# Swap by swap: a nanobody against System killer suppression protein

An asparagine at the end of a helix is the landmark of this site on System killer suppression protein, from Alphaproteobacteria: the starting nanobody reached it with CDR1, CDR2 and CDR3. All structures and outcomes here are computed predictions, plausible but never measured.

Target: MELDFSSKKLRRQMESEAELKKAFGQLAKPIQMRLGVLANAPTLADVPRTPPERCHELKMNLAGRFAVVLKDNWRLIFRPDHQPVPTKEDGGIDPLRVTAIMIEAVDDYHGK

Starting nanobody: EVQLLESGGGLVQPGGSLRLSCAASGFSLWYYAMSWVRQAPGKGPEWVSGISPVLGDTYYADSVKGRFTISRDNSKNTLYLQMNSLRAEDTAVYYCARLFVSAYTGEPTINYRGQGTLVTVSS

Backbone model:
Amino acid sequence: MELDFSSKKLRRQMESEAELKKAFGQLAKPIQMRLGVLANAPTLADVPRTPPERCHELKMNLAGRFAVVLKDNWRLIFRPDHQPVPTKEDGGIDPLRVTAIMIEAVDDYHGK
Amino acid sequence: EVQLLESGGGLVQPGGSLRLSCAASGFSLWYYAMSWVRQAPGKGPEWVSGISPVLGDTYYADSVKGRFTISRDNSKNTLYLQMNSLRAEDTAVYYCARLFVSAYTGEPTINYRGQGTLVTVSS
């Protein structure tokens, strides 16, 4: 999928192996691997929902955002980068039509 | 806008060398699986070489293994193909390609391709 970043700081941190290591330490390698999977998947539906990625939609106040597992409770948080966001007939996001995403954060939580 | 621009093709004698370049714009090259694909006159496309996203592991078709070297320069956002010991059979239009790669099967498919650069190997 096409990758974009929610801020210039985040883009710079994730543009190279050196910047990833500097900003994220032990999470750098997991982030690097997940970015590769996300970039090379044709659609959000092609991102594994199984380990190690465990791609899933977030709930509550973060509905419409998605996460992949990095390490332990750490997540890479992103959202569909479409206007409007592709939806199924039931109004849920249609992962088969998501071809671009916005990387928003590295965060430590359990799908709240 | 995603763009791929190949250069460095030309006429070379058998046993000679060429280096192809592919300038990428509109994306950061190191996140994506990249490859070289060639098409000889009157033939279908043939995969030549690939480089994995991020880690940069390199892969080669048997027909070019040991003679060709794929590489990238992430600071210049450029992919390269060093071609040594060229043969008449290497005559083709060479394309730089950005791939999708299945996380389940590892199977690549072409997402974007450049305009190509002609390599002619002739005495």

That asparagine, the target's Asn40, hydrogen-bonded to the backbones of the binder's Tyr31, Ala33 and Val101. CDR1 also lay against the target's Met14, Glu15 and Leu20, while CDR3 covered its Pro42 and Pro48. Each design was built from the current lead, initially the starting nanobody.

## S28G, Y31S and V54N

For predicted binding, S28G, Y31S and V54N together were very harmful. The binder's Tyr31 had rested on the target's Met14 and Leu35, Val54 had met the target's Gln32, and Ser28 had only grazed its Glu15. No reliable binding mode emerged. Losing the tyrosine ring is a plausible cause, though the swaps were not separated.

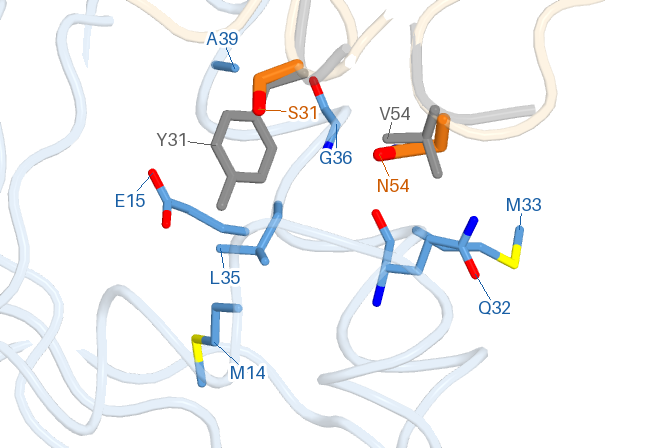
Y31S and V54N laid onto the earlier pose near the target's Met14, Gln32 and Leu35, with old side chains gray, new ones orange and target residues blue. Each close-up shows one of several predicted models, with close polar atoms joined by dashes; some don't hold up in repeat predictions, and the text doesn't count them.

## T109F

In silico, the T109F variant's affinity declined relative to the current lead. Thr109, in CDR3, had no lasting contact with the target, and the variant could not be placed with confidence, so the contacts do not explain the decline.

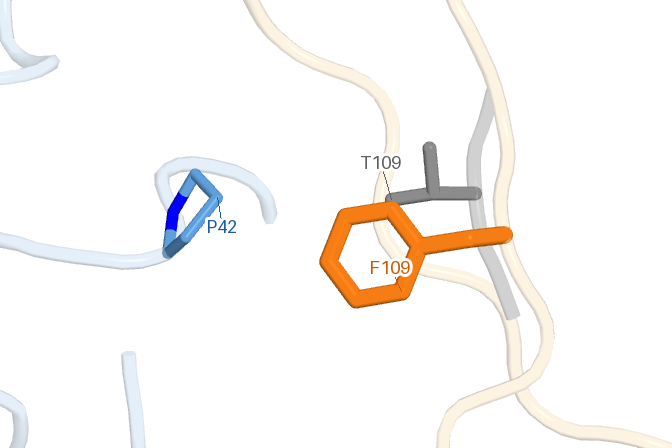
T109F near the target's Pro42.

## Y32N

The Y32N variant's modelled binding fell far short of the current lead's. Tyr32 in CDR1 had lain against the target's Ala39 and hydrogen-bonded to its Met1 backbone. The variant's placement was uncertain. Asparagine can form hydrogen bonds too, but it probably lacked the ring's reach and packing surface.

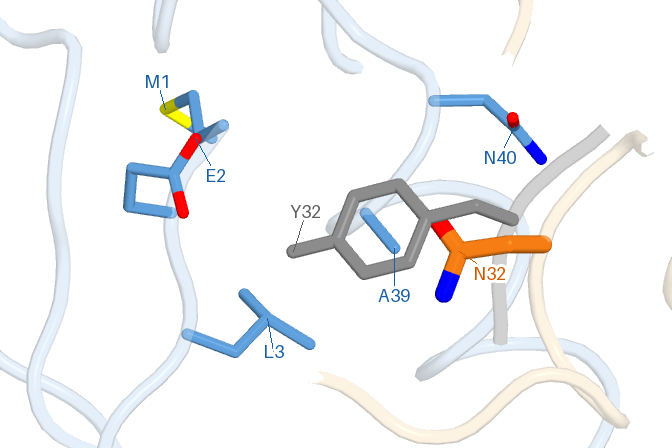
Y32N beside the target's Met1, Leu3 and Ala39.

## S28K, Y31R and Y32L

Carrying S28K, Y31R and Y32L, the binder was predicted to be severely impaired. Both CDR1 tyrosines went, removing the rings that had covered the target's Met14, Leu35 and Ala39, and no convincing complex formed. Arginine seems a poor match for that nonpolar patch, although leucine or the peripheral lysine may have contributed.

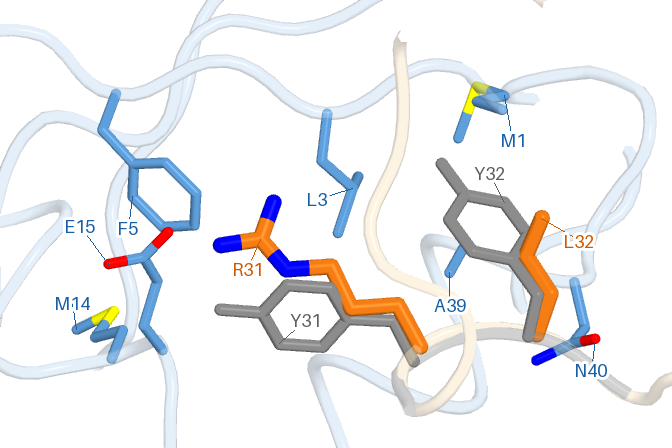
Y31R and Y32L overlaid on the earlier pose, with the target's Met1, Met14 and Ala39.

## R98N, L99Q and Y104L

Swapping in R98N, L99Q and Y104L was harmful to computed binding. In CDR3, Arg98 had formed a salt bridge with the target's Glu2, Leu99 had brushed its Asn40, and Tyr104 had leaned on its Pro48. The new arrangement was unclear. Neutral asparagine cannot keep a salt bridge, and leucine offers proline no aromatic face; either loss could have mattered.

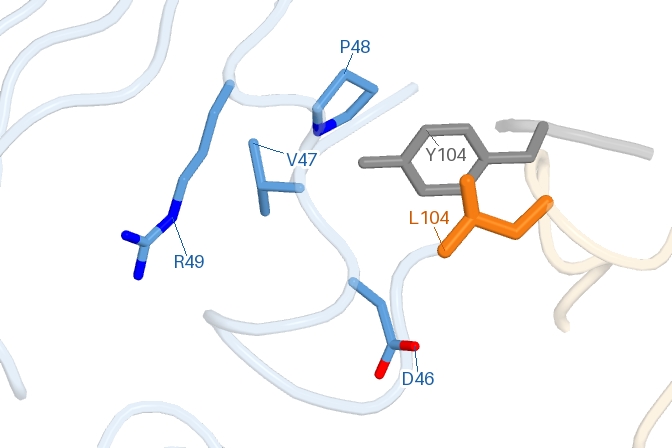
Y104L superimposed on the earlier pose near the target's Asp46, Pro48 and Arg49.

## W30F, P53G and T109F

With W30F, P53G and T109F, computed affinity improved, and this design became the current lead. In CDR1, Phe30 still packed against the target's Glu15, Ser16 and Leu20, but lacked tryptophan's hydrogen bond to the Glu15 backbone and its contacts with Glu17 and Gln32. The target's Asn40 lost its packing with the binder's Pro53 and its bond to the Tyr31 backbone. Neither Gly53 nor Phe109 steadily touched the target.

Those losses do not explain a gain. Perhaps a smaller ring and a more flexible CDR2 eased the fit, but T109F had hurt on its own, so context evidently mattered.

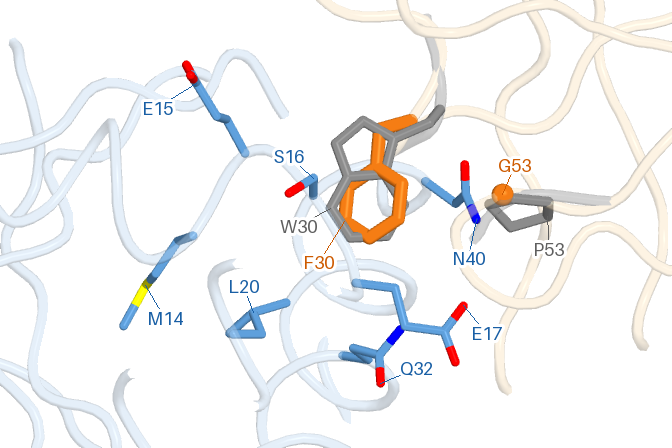
W30F and P53G with the target's Glu15, Ser16, Leu20 and Asn40.

## F30W

In predicted binding, the F30W reversion greatly underperformed the current lead. The binder's Phe30 had sat on the target's Glu15, Ser16 and Leu20, whereas tryptophan gave no dependable placement. Since tryptophan had fitted in the starting nanobody, the preference for the smaller ring may depend on having Gly53 and Phe109.

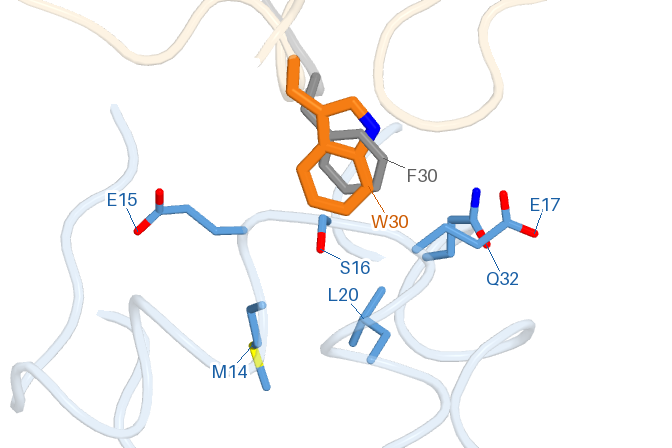
F30W against the target's Glu15, Ser16 and Leu20.

## Y31F, S52F and F100K

With Y31F, S52F and F100K, the binder's expected binding was badly impaired. Its Tyr31 had nestled among the target's Leu3, Phe5, Met14 and Leu35, hydrogen-bonding to the Met14 backbone. Phe100 in CDR3 had covered the target's Asn40, Ala41 and Pro42, while Ser52 in CDR2 made no stable contact. With no trustworthy complex to inspect, the lost tyrosine hydroxyl and the new charge were only suspects.

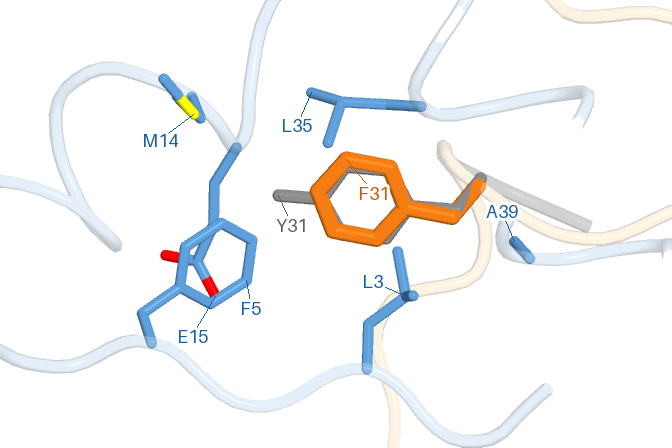
Y31F among the target's Leu3, Phe5, Met14 and Leu35.

## A103S

For modelled binding, A103S was very harmful. Ala103 in CDR3 had pressed against the target's Pro48, and the serine variant found no clear position. A hydroxyl is costly to strip of water, which may have disfavored it beside a proline ring.

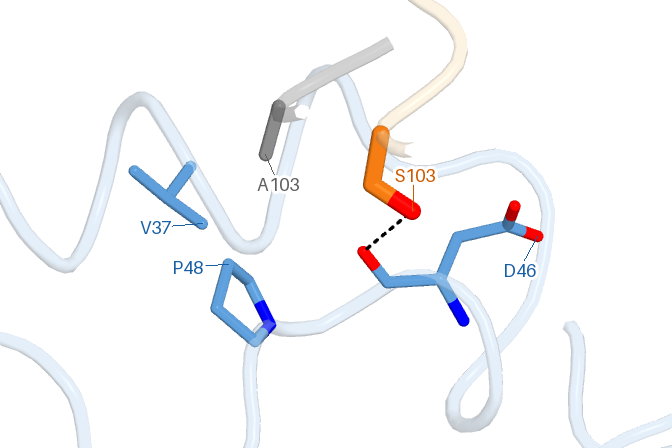
A103S near the target's Val37, Asp46 and Pro48.

## V54W, L99I and Y112D

In silico, affinity dropped steeply with V54W, L99I and Y112D. The binder's Val54 had packed against the target's Gln32, while Leu99 and Tyr112 had only skimmed the target's Asn40 and Glu2, respectively. The resulting geometry was unreliable. Tryptophan may have crowded the helix, or aspartate may have been repelled by Glu2.

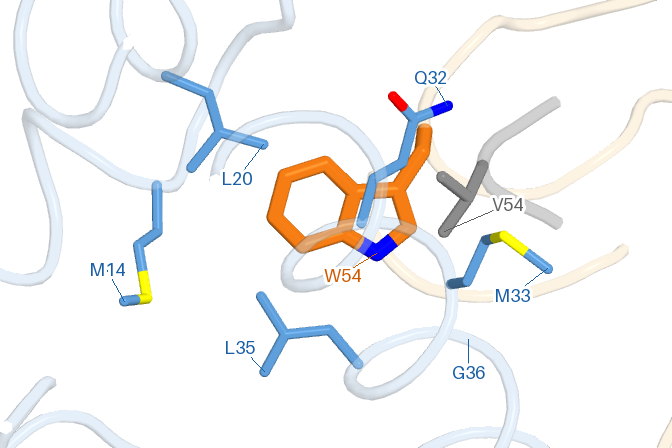
V54W beside the target's Gln32, Met33 and Gly36.

## F30P

The F30P variant's predicted binding trailed the current lead's by a wide margin. The swap removed the CDR1 ring that had covered the target's Glu15, Ser16 and Leu20, leaving no credible binding mode. Proline also restricts the backbone, so it may have distorted the loop carrying the neighboring tyrosines.

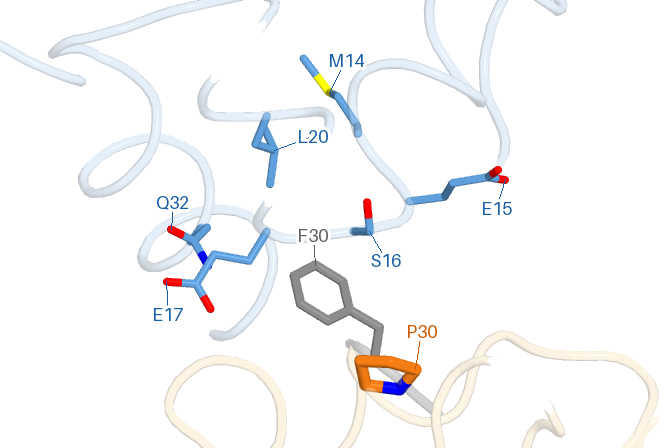
F30P laid onto the earlier pose by the target's Glu15, Ser16 and Leu20.

## L99D, F100K and V101Y

Carrying L99D, F100K and V101Y, the binder was greatly impaired in computed binding. This CDR3 stretch had run past the target's Asn40: Leu99 touched it lightly, Phe100 packed against it, and Val101 added both packing and a backbone-to-backbone hydrogen bond. The variant had no well-defined position. New charges and a bulkier side chain plausibly disrupted that close approach.

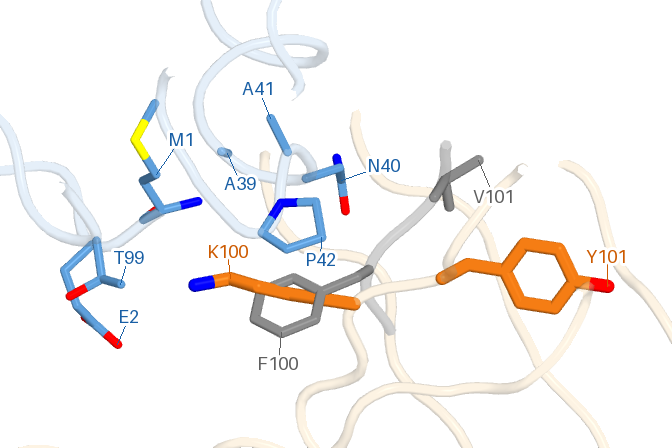
F100K and V101Y around the target's Asn40, Ala41 and Pro42.

## F100G, A103L and Y104G

Together, F100G, A103L and Y104G did great harm to predicted binding. The binder's Phe100 had covered the target's Asn40 through Pro42, and Ala103 and Tyr104 had met the target's Pro48. No firm placement remained. The glycines removed aromatic surface and probably loosened CDR3, while leucine may have been too large for alanine's spot.

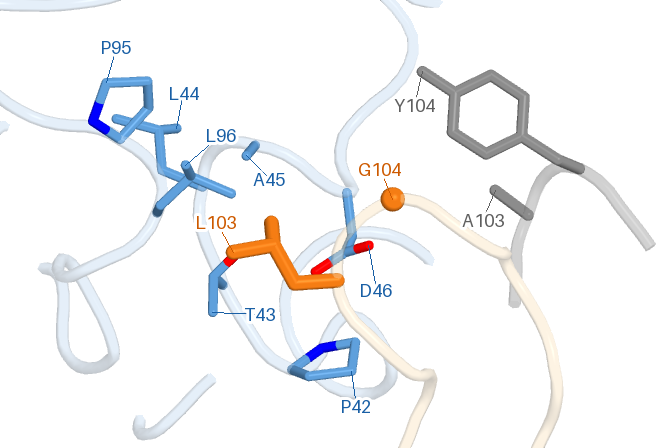
A103L and Y104G overlaid on the earlier pose, with the target's Pro42, Leu44 and Asp46.

## A33Y

The A33Y variant's computed affinity declined sharply from the current lead's. Ala33 in CDR1 had hydrogen-bonded to the target's Asn40 through its backbone. Tyrosine could make the same bond in principle, but the variant did not settle convincingly, perhaps because the ring lacked room.

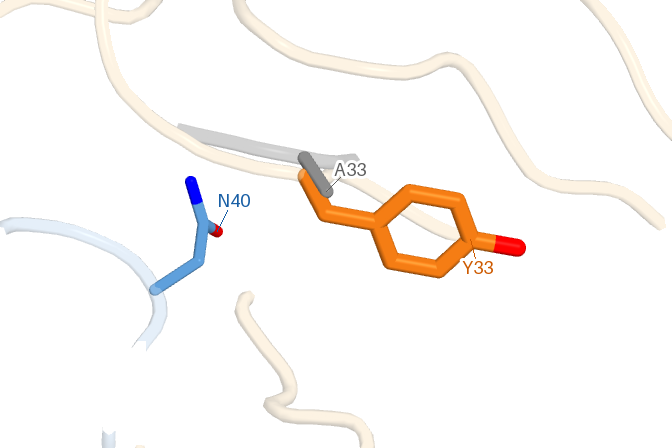
A33Y next to the target's Asn40.

## Y32F, A33R and A103S

The design with Y32F, A33R and A103S underperformed the current lead in modelled binding. The binder's Phe32 stayed on the target's Ala39 but, lacking a hydroxyl, lost the bond to Met1. Arg33 kept the backbone bond to the target's Asn40, and Ser103 traded packing on the target's Pro48 for a hydrogen bond to Asp46.

Elsewhere, the binder's Tyr31 regained its backbone bond to Asn40 and Tyr112 bonded to the target's Glu2, but Phe30 came away from the target's Glu15, Ser16 and Leu20. The added hydrogen bonds apparently did not make up for what was lost.

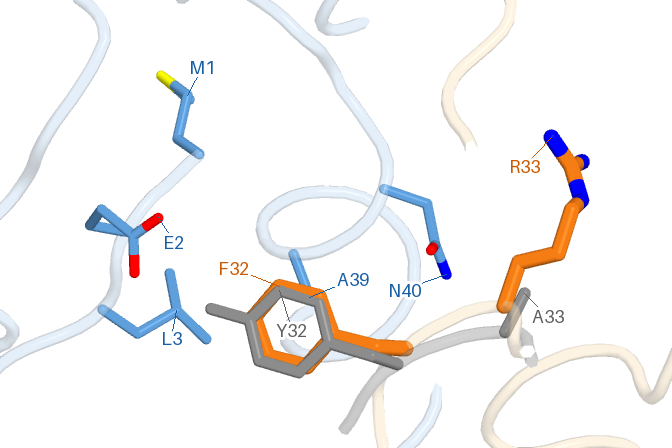
Y32F and A33R with the target's Met1, Ala39 and Asn40.

## Y31F, Y32H and F100R

Bearing Y31F, Y32H and F100R, the binder was expected to bind far more weakly. Its Tyr31 and Tyr32 had hydrogen-bonded to the target's backbone at Met14 and Met1, and both hydroxyls were now gone. Arginine also put a charge where Phe100 had covered the target's Ala41 and Pro42. The complex was too uncertain to show which change mattered most.

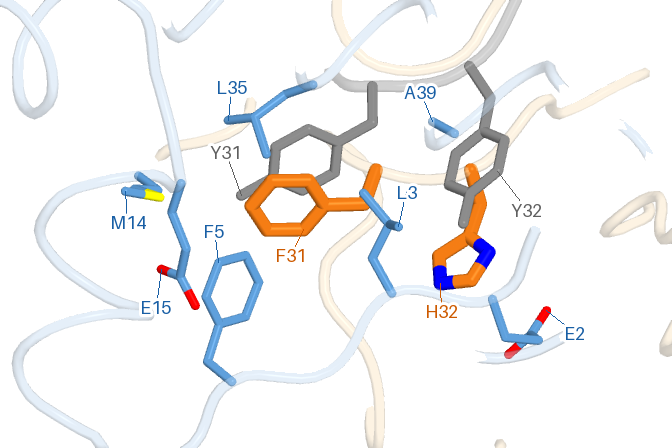
Y31F and Y32H near the target's Leu3, Met14 and Ala39.

## S52F

For predicted binding, S52F alone was highly beneficial, and it was carried into the current lead. Neither serine nor phenylalanine at this CDR2 position made steady contact with the target, so direct contacts do not explain the gain. The ring may have braced the binder's own loops. The result also suggests that the earlier design containing S52F had suffered from its companions, Y31F or F100K.

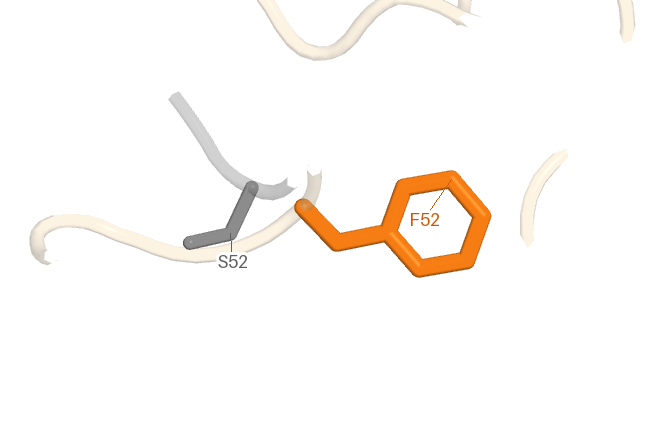
S52F, with no target residue close enough to be drawn.

## V54H

In silico, the V54H variant's affinity fell far below the current lead's. Val54 in CDR2 had packed against the target's Gln32 and Met33 and made a backbone hydrogen bond to Gln32. Histidine kept only the Met33 contact. A compact nonpolar side chain probably let the loop sit closer, consistent with the poor showing of the designs containing asparagine or tryptophan here.

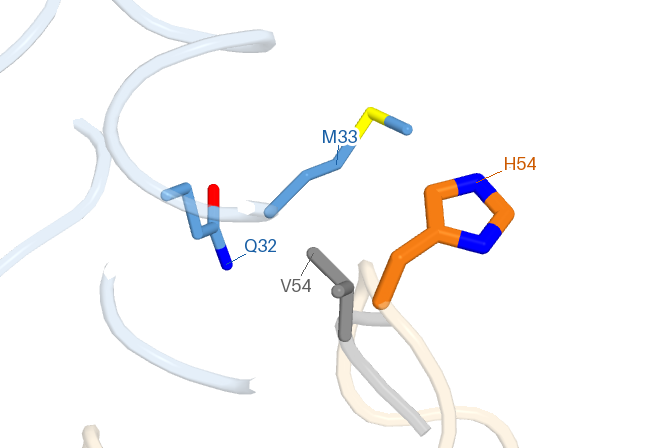
V54H beside the target's Gln32 and Met33.

## The final design: W30F, S52F, P53G and T109F

The best design carried W30F, S52F, P53G and T109F. It was predicted to bind far better than the starting nanobody, with a confidently modelled interface.

Final sequence: EVQLLESGGGLVQPGGSLRLSCAASGFSLFYYAMSWVRQAPGKGPEWVSGIFGVLGDTYYADSVKGRFTISRDNSKNTLYLQMNSLRAEDTAVYYCARLFVSAYTGEPFINYRGQGTLVTVSS

In this complex, the binder's Phe30 also reached the target's Glu17 and Gln32, Leu55 met the target's Lys29, and Phe109 rested on its Pro42.

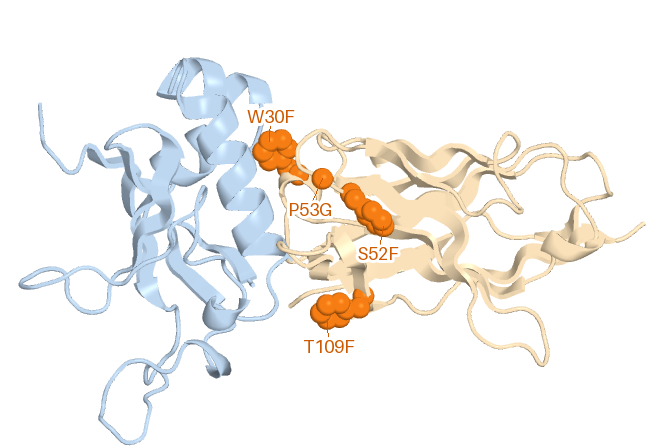
The final complex, with the target pale blue, the binder pale orange and side chains that differ from the start as orange spheres.

## What this target wants from a binder

The predictions favor an aromatic CDR1. That means phenylalanine at 30 against the target's Glu15 and Leu20, at least in the final background, and tyrosines at 31 and 32, which cover nonpolar surface while hydrogen-bonding to the target's backbone. Around the target's Asn40, they favor keeping the binder's compact Ala33 and Val101, whose backbones make the bonds.

In CDR3, the favored pattern is Arg98 opposite the target's Glu2, with Phe100, Ala103 and Tyr104 over the target's Pro42 and Pro48, though only Ala103 was tested alone. In CDR2, it is valine at 54 against the helix and phenylalanine at 52, which seems to help indirectly.

The predictions argue against proline at binder position 30, bulk at 33 or 54, serine at 103, and trading the interface rings for charged or very small residues. They also suggest that extra hydrogen bonds are a poor exchange for lost packing.